A nanobody against an enterococcal thioredoxin-like protein

An isoleucine on a helix offers a branched, nonpolar side chain at the heart of this site. It belongs to the target, a thioredoxin-like fold domain-containing protein from Enterococcaceae. Every structure and change in binding described here is computed rather than measured.

Target sequence: MDISVIKPEFVNDLNGIKIGSNQAPKKIIEFMNLRCPFCKQWFEDSQELLTKAVIEGKVQRIIKLLDKDKESLQRGNIMHEYISDDSEKALQQIQQVYASQENWKELSLEQVANYAEKTLQLEQQPNQNLQQEIRNEADQANIKFVPTILVDDFIFNESVTQDELKEYLSL

Starting nanobody: QVQLVESGGALVQPGGSLRLSCAASGFTINNGIARWYRQAPGKEREWVAGMMTGLERSSYEDSVKGRFTISRDDARNTVYLQMNSLKPEDTAVYYCNVDKYRQYWGQGTQVTVSS

Predicted structure:
């Protein structure tokens, strides 16, 4: 990932699913798509460290679910419509969606919606304004790949080590 | 009306136990983050224990691990802190915090560990 082309001044800490205190000393901004296997890897690999940091009040997570035009990732765009705007519920649902990814990742768009509703028992809750704001934000910041994660001046992807992640978050 | 109310603080001898309660009204604690903080005289408020109720995950400050346990009772809409093997350095005002949509704070309950 060439981070030199990313313009972090266009990334805000207002839009997205916010988990933890707005007054936390560190914020981690996570551009993700729910169908992306590397986003699943990032989410699962970082879950223990970030959950502890959020519980301690040291970190706020800001998850930005990014709709993508790539055919495979459009399945994730469908799943994004089933994530609650209640932050703690949203985090539980994202975990559920990633954990089941192998079951729905190759389904048609209609079948993905049915899977969300019937198997995962999720409720459709689209927020078109937020979805468009996140897409515009990613375009302005020149963020083309998921996952893209930002902490202060550090920009990275799922390949970050646990030691590096701790360092960036001052943990 | 939204509030958190702590109770259970007391004077106890070293080695003793206490259970603190934090009752929430006006909102439900499920799918939120519950935390306990404490503040000793002349010191900054410090985090003690917390849990994410939606993920059923808990974490503890190193000096209380193995002695303190955070838990919840959804039916009573209450968070607990079970404090065992209490030491004089645990003396503080204990505050409950719940983070759900916004942060809610209680007014605190005094724990004193002394001979």
């Amino acid at each position: 990932m060439d981070i030199s082309v990313i313009k972090p001044e266009f990334v805000n800490d207002l839009n997205g699913i916010k988990i933890g205190s707005n007054q936390a000393p560190k914020k981690i901004i996570e551009f993700m798509n729910l169908r992306c296997p590397f986003c699943k890897q990032w989410f699962e690999d970082s879950q223990e460290l970030l959950t502890k940091a959020v519980i301690e009040g040291k970190v706020q997570r800001i998850i930005k679910l990014l709709d993508k035009d790539k055919e495979s990732l459009q399945r994730g765009n469908i799943m994004h419509e089933y994530i609650s705007d209640d932050s703690e519920k949203a985090l539980q649902q994202i975990q559920q969606v990633y954990a089941s990814q192998e079951n729905w990742k190759e389904l048609s768009l209609e079948q993905v919606a049915n899977y969300a509703e019937k198997t995962l028992q999720l409720e459709q809750q689209p927020n078109q304004n937020l979805q468009q704001e996140i897409r515009n934000e990613a375009d302005q910041a020149n963020i083309k790949f998921v996952p893209t994660i930002l902490v202060d001046d550090f920009i990275f992807n799922e390949s970050v080590t646990q030691d590096e992640l701790k360092e960036y978050l001052s943990l | 009306q939204v509030q958190l109310v702590e109770s259970g603080g007391a004077l106890v001898q070293p080695g003793g136990s206490l259970r603190l309660s934090c009752a929430a009204s006006g909102f439900t604690i499920n799918n939120g983050i519950a935390r306990w903080y404490r503040q000793a005289p002349g010191k900054e408020r410090e985090w003690v224990a917390g849990m994410m109720t939606g993920l059923e995950r808990s974490s503890y400050e190193d000096s209380v691990k193995g002695r303190f346990t955070i838990s919840r009772d959804d039916a009573r809409n209450t968070v607990y802190l079970q404090m065992n093997s209490l030491k004089p350095e645990d003396t503080a005002v204990y505050y409950c915090n719940v983070d759900k949509y916004r942060q809610y704070w209680g007014q605190g309950t005094q724990v004193t560990v002394s001979s």

Numbering is sequential along each chain, not by antibody convention. Initially, the binder's Trp47, Met52 and Ser59 surround that isoleucine, Ile55. The binder's Arg35 hydrogen-bonds to the backbone of target Val54 and Ile55, while CDR3 reaches target Ser21 and Asp86. All changes are to the binder.

The first round puts tyrosine in place of Ile33 in CDR1 and leucine in place of Met52 in CDR2. The model suggests far lower affinity, with no reliable placement of the binder. Met52 originally rests on target Thr51, Val54 and Ile55, and Ile33 grazes the same patch. A ring or a new branch may fit poorly there.

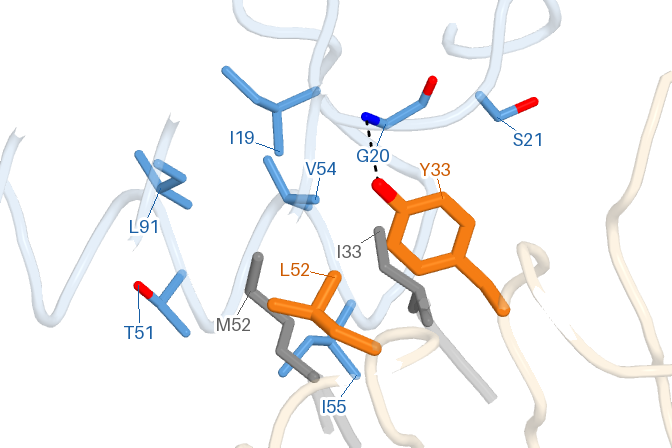
Tyrosine for Ile33 and leucine for Met52 near target Val54 and Ile55, with old side chains gray, new ones orange and target residues blue. The close-ups each come from a single predicted structure, whose polar contacts are dashed; the text goes by what most predictions agree on, which may be fewer bonds.

With valine in place of Arg57 and Asp99, and glycine in place of Tyr101, predicted affinity falls. Val57 still leans on target Thr51, but CDR3 gives up hydrogen bonds to target Ser21 and Asp86, and the binder's Trp47 stops packing against Ile55. New contacts with target Gln92 apparently do not compensate.

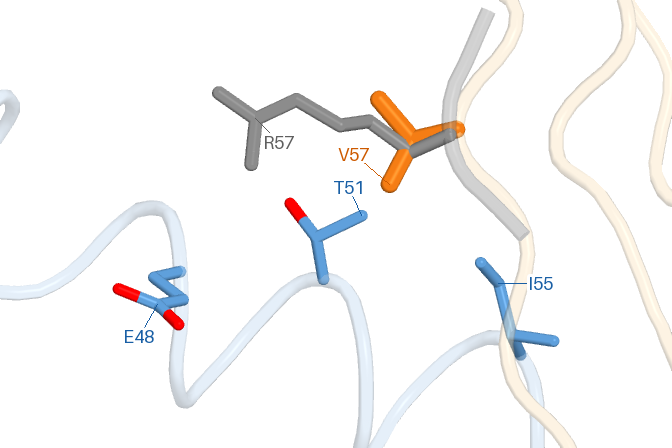
Valine for Arg57, with target Glu48, Thr51 and Ile55.

A variant with leucine in place of Ile33 and methionine in place of Asp99 is judged next. Its predicted binding is far worse, and no convincing complex forms. Methionine cannot reproduce aspartate's hydrogen bond to the target's Ser21 backbone, and leucine branches differently from isoleucine; either could matter.

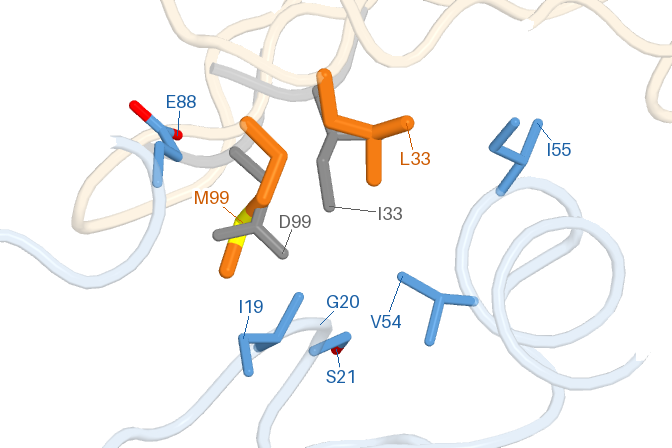
Leucine for Ile33 and methionine for Asp99, with target Ser21, Ile55 and Glu88.

Given serine in place of Gly32 and valine in place of Arg57, the binder's hold is expected to tighten, and both changes are carried forward. Ser32 only brushes target Glu88, as glycine did. Val57 lies lightly on target Thr51 and Ile55, while the binder's Leu55 gains packing against Gln92. A compact side chain may suit this surface, although the contacts explain little.

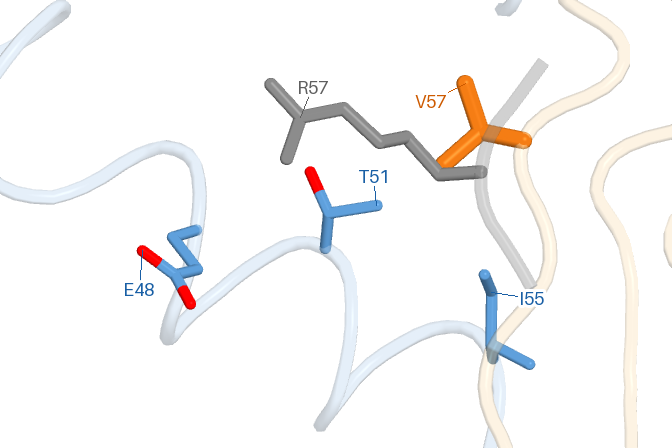
Valine for Arg57 beside target Thr51 and Ile55.

The next round assesses isoleucine in place of Arg35 and leucine in place of Met51; the variant is predicted to bind far less strongly than the best design so far. Position 51 scarcely meets the target either way. The likelier cause is that isoleucine cannot donate arginine's hydrogen bonds to the backbone of target Val54 and Ile55.

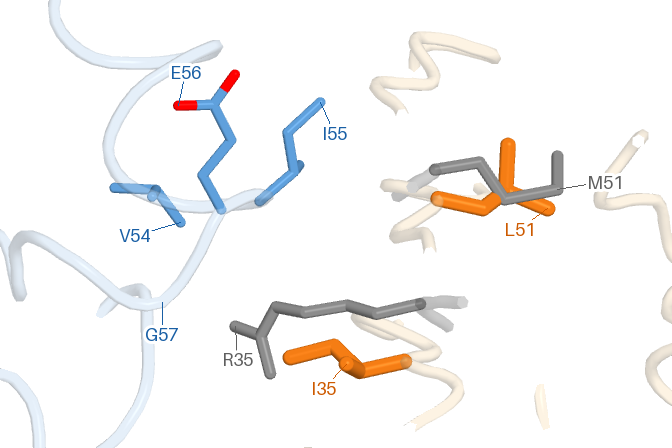
Isoleucine for Arg35 and leucine for Met51, with target Val54 and Ile55.

With serine in place of Gly54, threonine in place of Val57 and glutamate in place of Gln103, the binder may well bind more avidly, according to the prediction. All three are kept. Glycine offered target Glu88 only a backbone hydrogen bond, whereas serine's hydroxyl engages both its backbone and its side chain. Thr57 settles more closely on target Thr51 and Ile55, and Glu103 preserves the bond to Ser21.

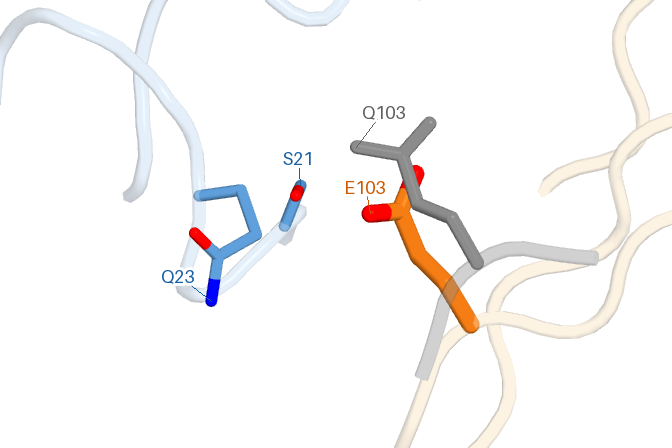
Glutamate for Gln103, with target Ser21 and Gln23.

Arginine in place of Ser32, glutamine in place of Ile33 and Thr57, and asparagine in place of Asp99 follow together. The model suggests much lower affinity and finds no dependable arrangement. Ile33 and Thr57 had been packing against target Glu88 and the Thr51–Ile55 surface, respectively, and long polar replacements may serve poorly, but no single change can be blamed.

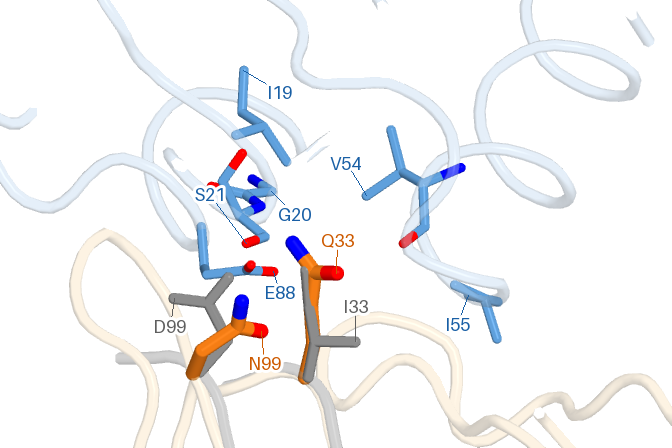
Glutamine for Ile33 and asparagine for Asp99, laid onto the earlier pose near target Ser21, Ile55 and Glu88.

With valine in place of Ile33, tyrosine in place of Arg35 and lysine in place of Gly50, computed affinity drops sharply, and the binder's position is uncertain. The changes shorten a side chain resting on target Glu88, remove arginine's backbone bonds and introduce a long, charged residue beside target Ile55, where room may be scarce.

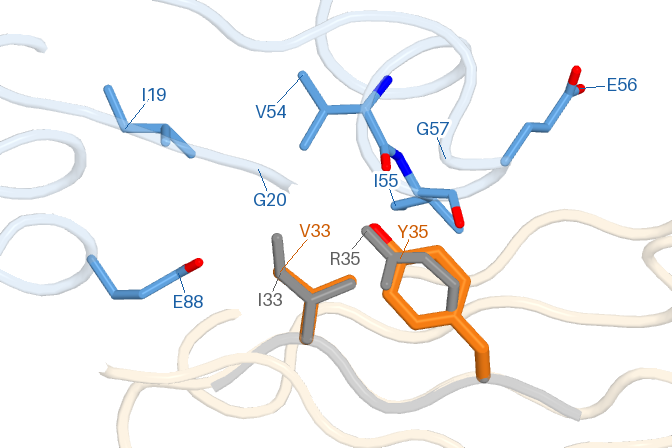
Valine for Ile33 and tyrosine for Arg35, laid onto the earlier pose near target Val54, Ile55 and Glu88.

Next comes isoleucine in place of Asn30, valine in place of Thr53 and glycine in place of Tyr101. Predicted binding is judged about equivalent, so the changes are not kept. Positions 30 and 53 contribute little contact. Tyrosine's bond to target Asp86 disappears, but the glycine backbone bonds to target Asn22 and the binder's Asn31 takes over at Asp86, plausibly an even trade.

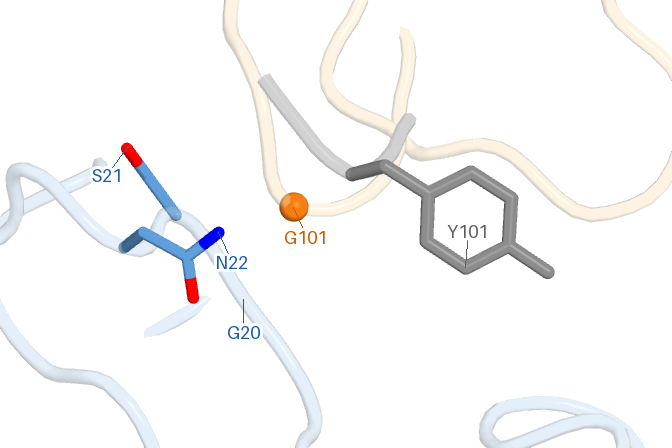
Glycine for Tyr101, with the old binder laid onto the new pose near target Ser21 and Asn22.

Provided glutamate stands in place of Asp99 and asparagine in place of Tyr101, the binder's grip is expected to stay much the same, and the best design so far stands. Glu99 retains the backbone bond to target Ser21 and packs against Gly20 and Ser21. Asn101 makes no lasting contact, again suggesting that the tyrosine is dispensable.

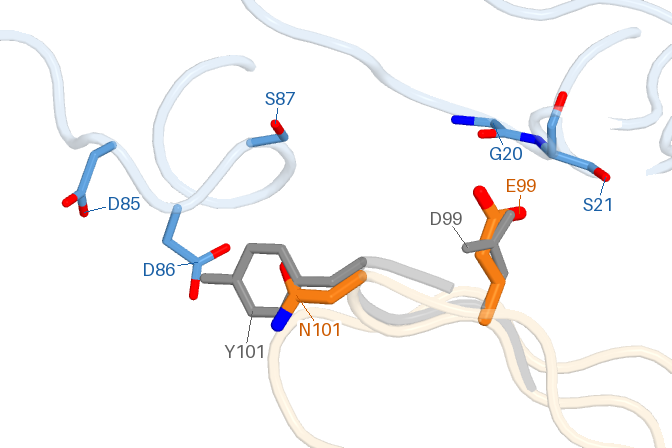
Glutamate for Asp99 and asparagine for Tyr101, with target Gly20, Ser21 and Asp86.

Proline in place of Ala34 is then assessed with glycine in place of Tyr101; the variant is predicted to bind more strongly and is carried forward. The contacts do not explain this. Position 34 stays clear of the target, and Gly101 leaves target Asp86 to merely skim Asn22. Proline may help by restricting the shape of CDR1.

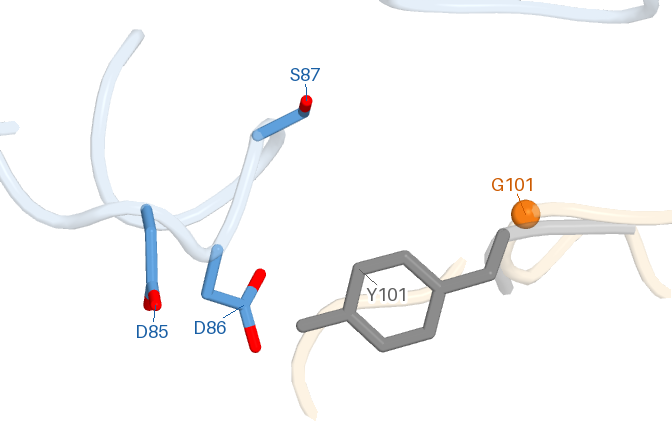
Glycine for Tyr101, with target Asp85, Asp86 and Ser87.

With isoleucine in place of Asn30, phenylalanine in place of Met52, threonine in place of Ser58 and valine in place of Asp99, the binder may well bind more avidly in the model, and all four are kept. Positions 30 and 58 make no steady contact. Phe52 covers methionine's patch of target Thr51, Val54, Ile55 and Leu91 and extends to Ile19 and Glu88, as suits a broad ring on a largely nonpolar surface. Val99 packs on target Gly20 and Ser21 without aspartate's hydrogen bond. The binder's Lys100 gains a salt bridge to Asp86 and Gly101 a backbone bond to Glu88, while Arg35 loses its bond to Val54. Val99 and Gly101 both appeared in the second round's setback, so their value seems to depend on context.

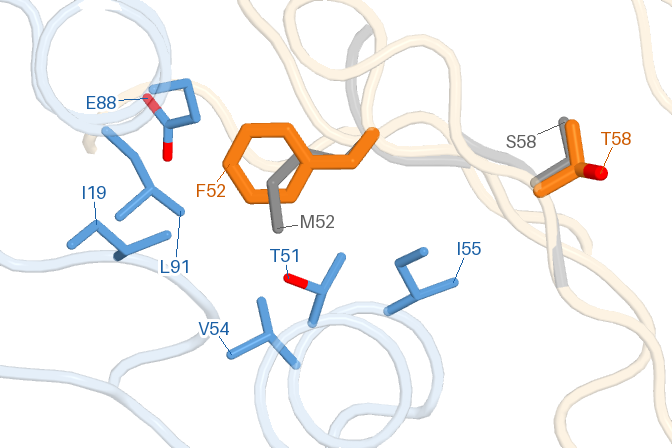
Phenylalanine for Met52 and threonine for Ser58, with target Ile19, Val54, Ile55 and Leu91.

For methionine in place of Phe52, isoleucine in place of Thr53, alanine in place of Ser54 and valine in place of Thr57, the model suggests affinity about where it was, and none is adopted. Met52 covers nearly the same patch, so the ring alone may not explain the previous gain. Ala54 trades a hydrogen bond to target Glu88 for packing, Val57 sits as threonine did, and Ile53 stays out of contact.

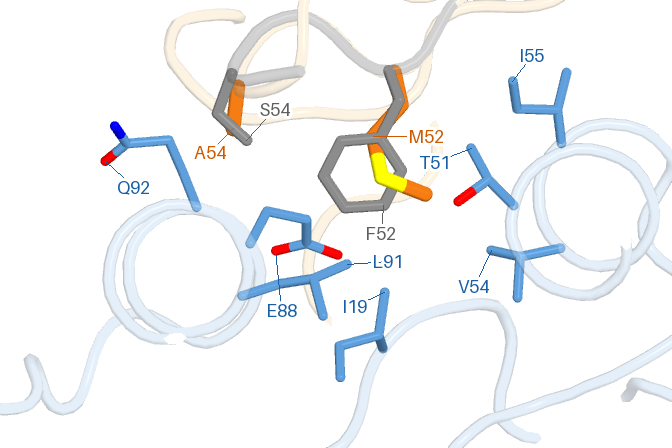
Methionine for Phe52 and alanine for Ser54, with target Ile55, Glu88 and Leu91.

With serine in place of Asn31, phenylalanine in place of Leu55 and methionine in place of Glu103, predicted affinity falls steeply, and no trustworthy complex emerges. The original residues pack on target Lys89 and Gln92 and hydrogen-bond to Ser21, respectively. Methionine forfeits that polar partnership, and the ring may crowd the helix carrying Gln92.

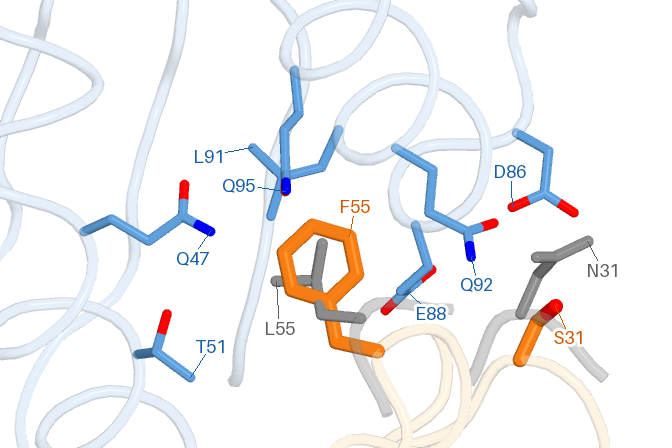
Serine for Asn31 and phenylalanine for Leu55, with target Glu88, Leu91 and Gln92.

A variant with glutamate in place of Asn31 and arginine in place of Ser32 is compared with the best design so far, and its predicted binding is worse. Arg32 forms a salt bridge with target Asp86, but the binder's Lys100 loses its own. Glu31, no longer packing on target Lys89, brings a like charge near Asp86, which probably adds repulsion.

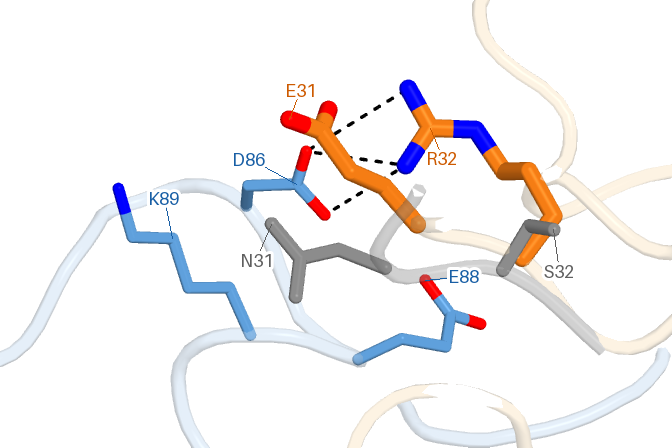
Glutamate for Asn31 and arginine for Ser32, with target Asp86, Glu88 and Lys89.

The best design overall comes from the twelfth round and is predicted to bind far better than the start, with a confidently modelled interface.

Final nanobody: QVQLVESGGALVQPGGSLRLSCAASGFTIINSIPRWYRQAPGKEREWVAGMFTSLETTSYEDSVKGRFTISRDDARNTVYLQMNSLKPEDTAVYYCNVVKGREYWGQGTQVTVSS

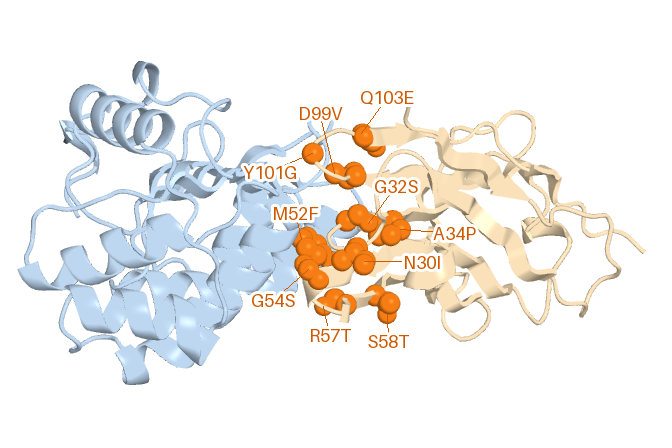
The final complex, with the target pale blue, the binder pale orange and changed side chains as orange spheres.

The predictions favor a binder that encloses target Ile55 and its nonpolar neighbors, using Trp47, phenylalanine or methionine at 52, and compact threonine or valine at 57. Around this core, they favor a small residue at binder position 54 near target Glu88, Leu55 against Gln92, Lys100 opposite Asp86 and a hydrogen-bonding residue at 103 for Ser21. Position 99 accepts valine or an acid, and glycine serves at 101, depending on their surroundings. The binder's Ile33 and Arg35 are best left alone: every variant replacing either fares far worse in the model, although neither is changed in isolation. Added bulk at binder positions 50 and 55, and negative charge near target Asp86, also look worth avoiding.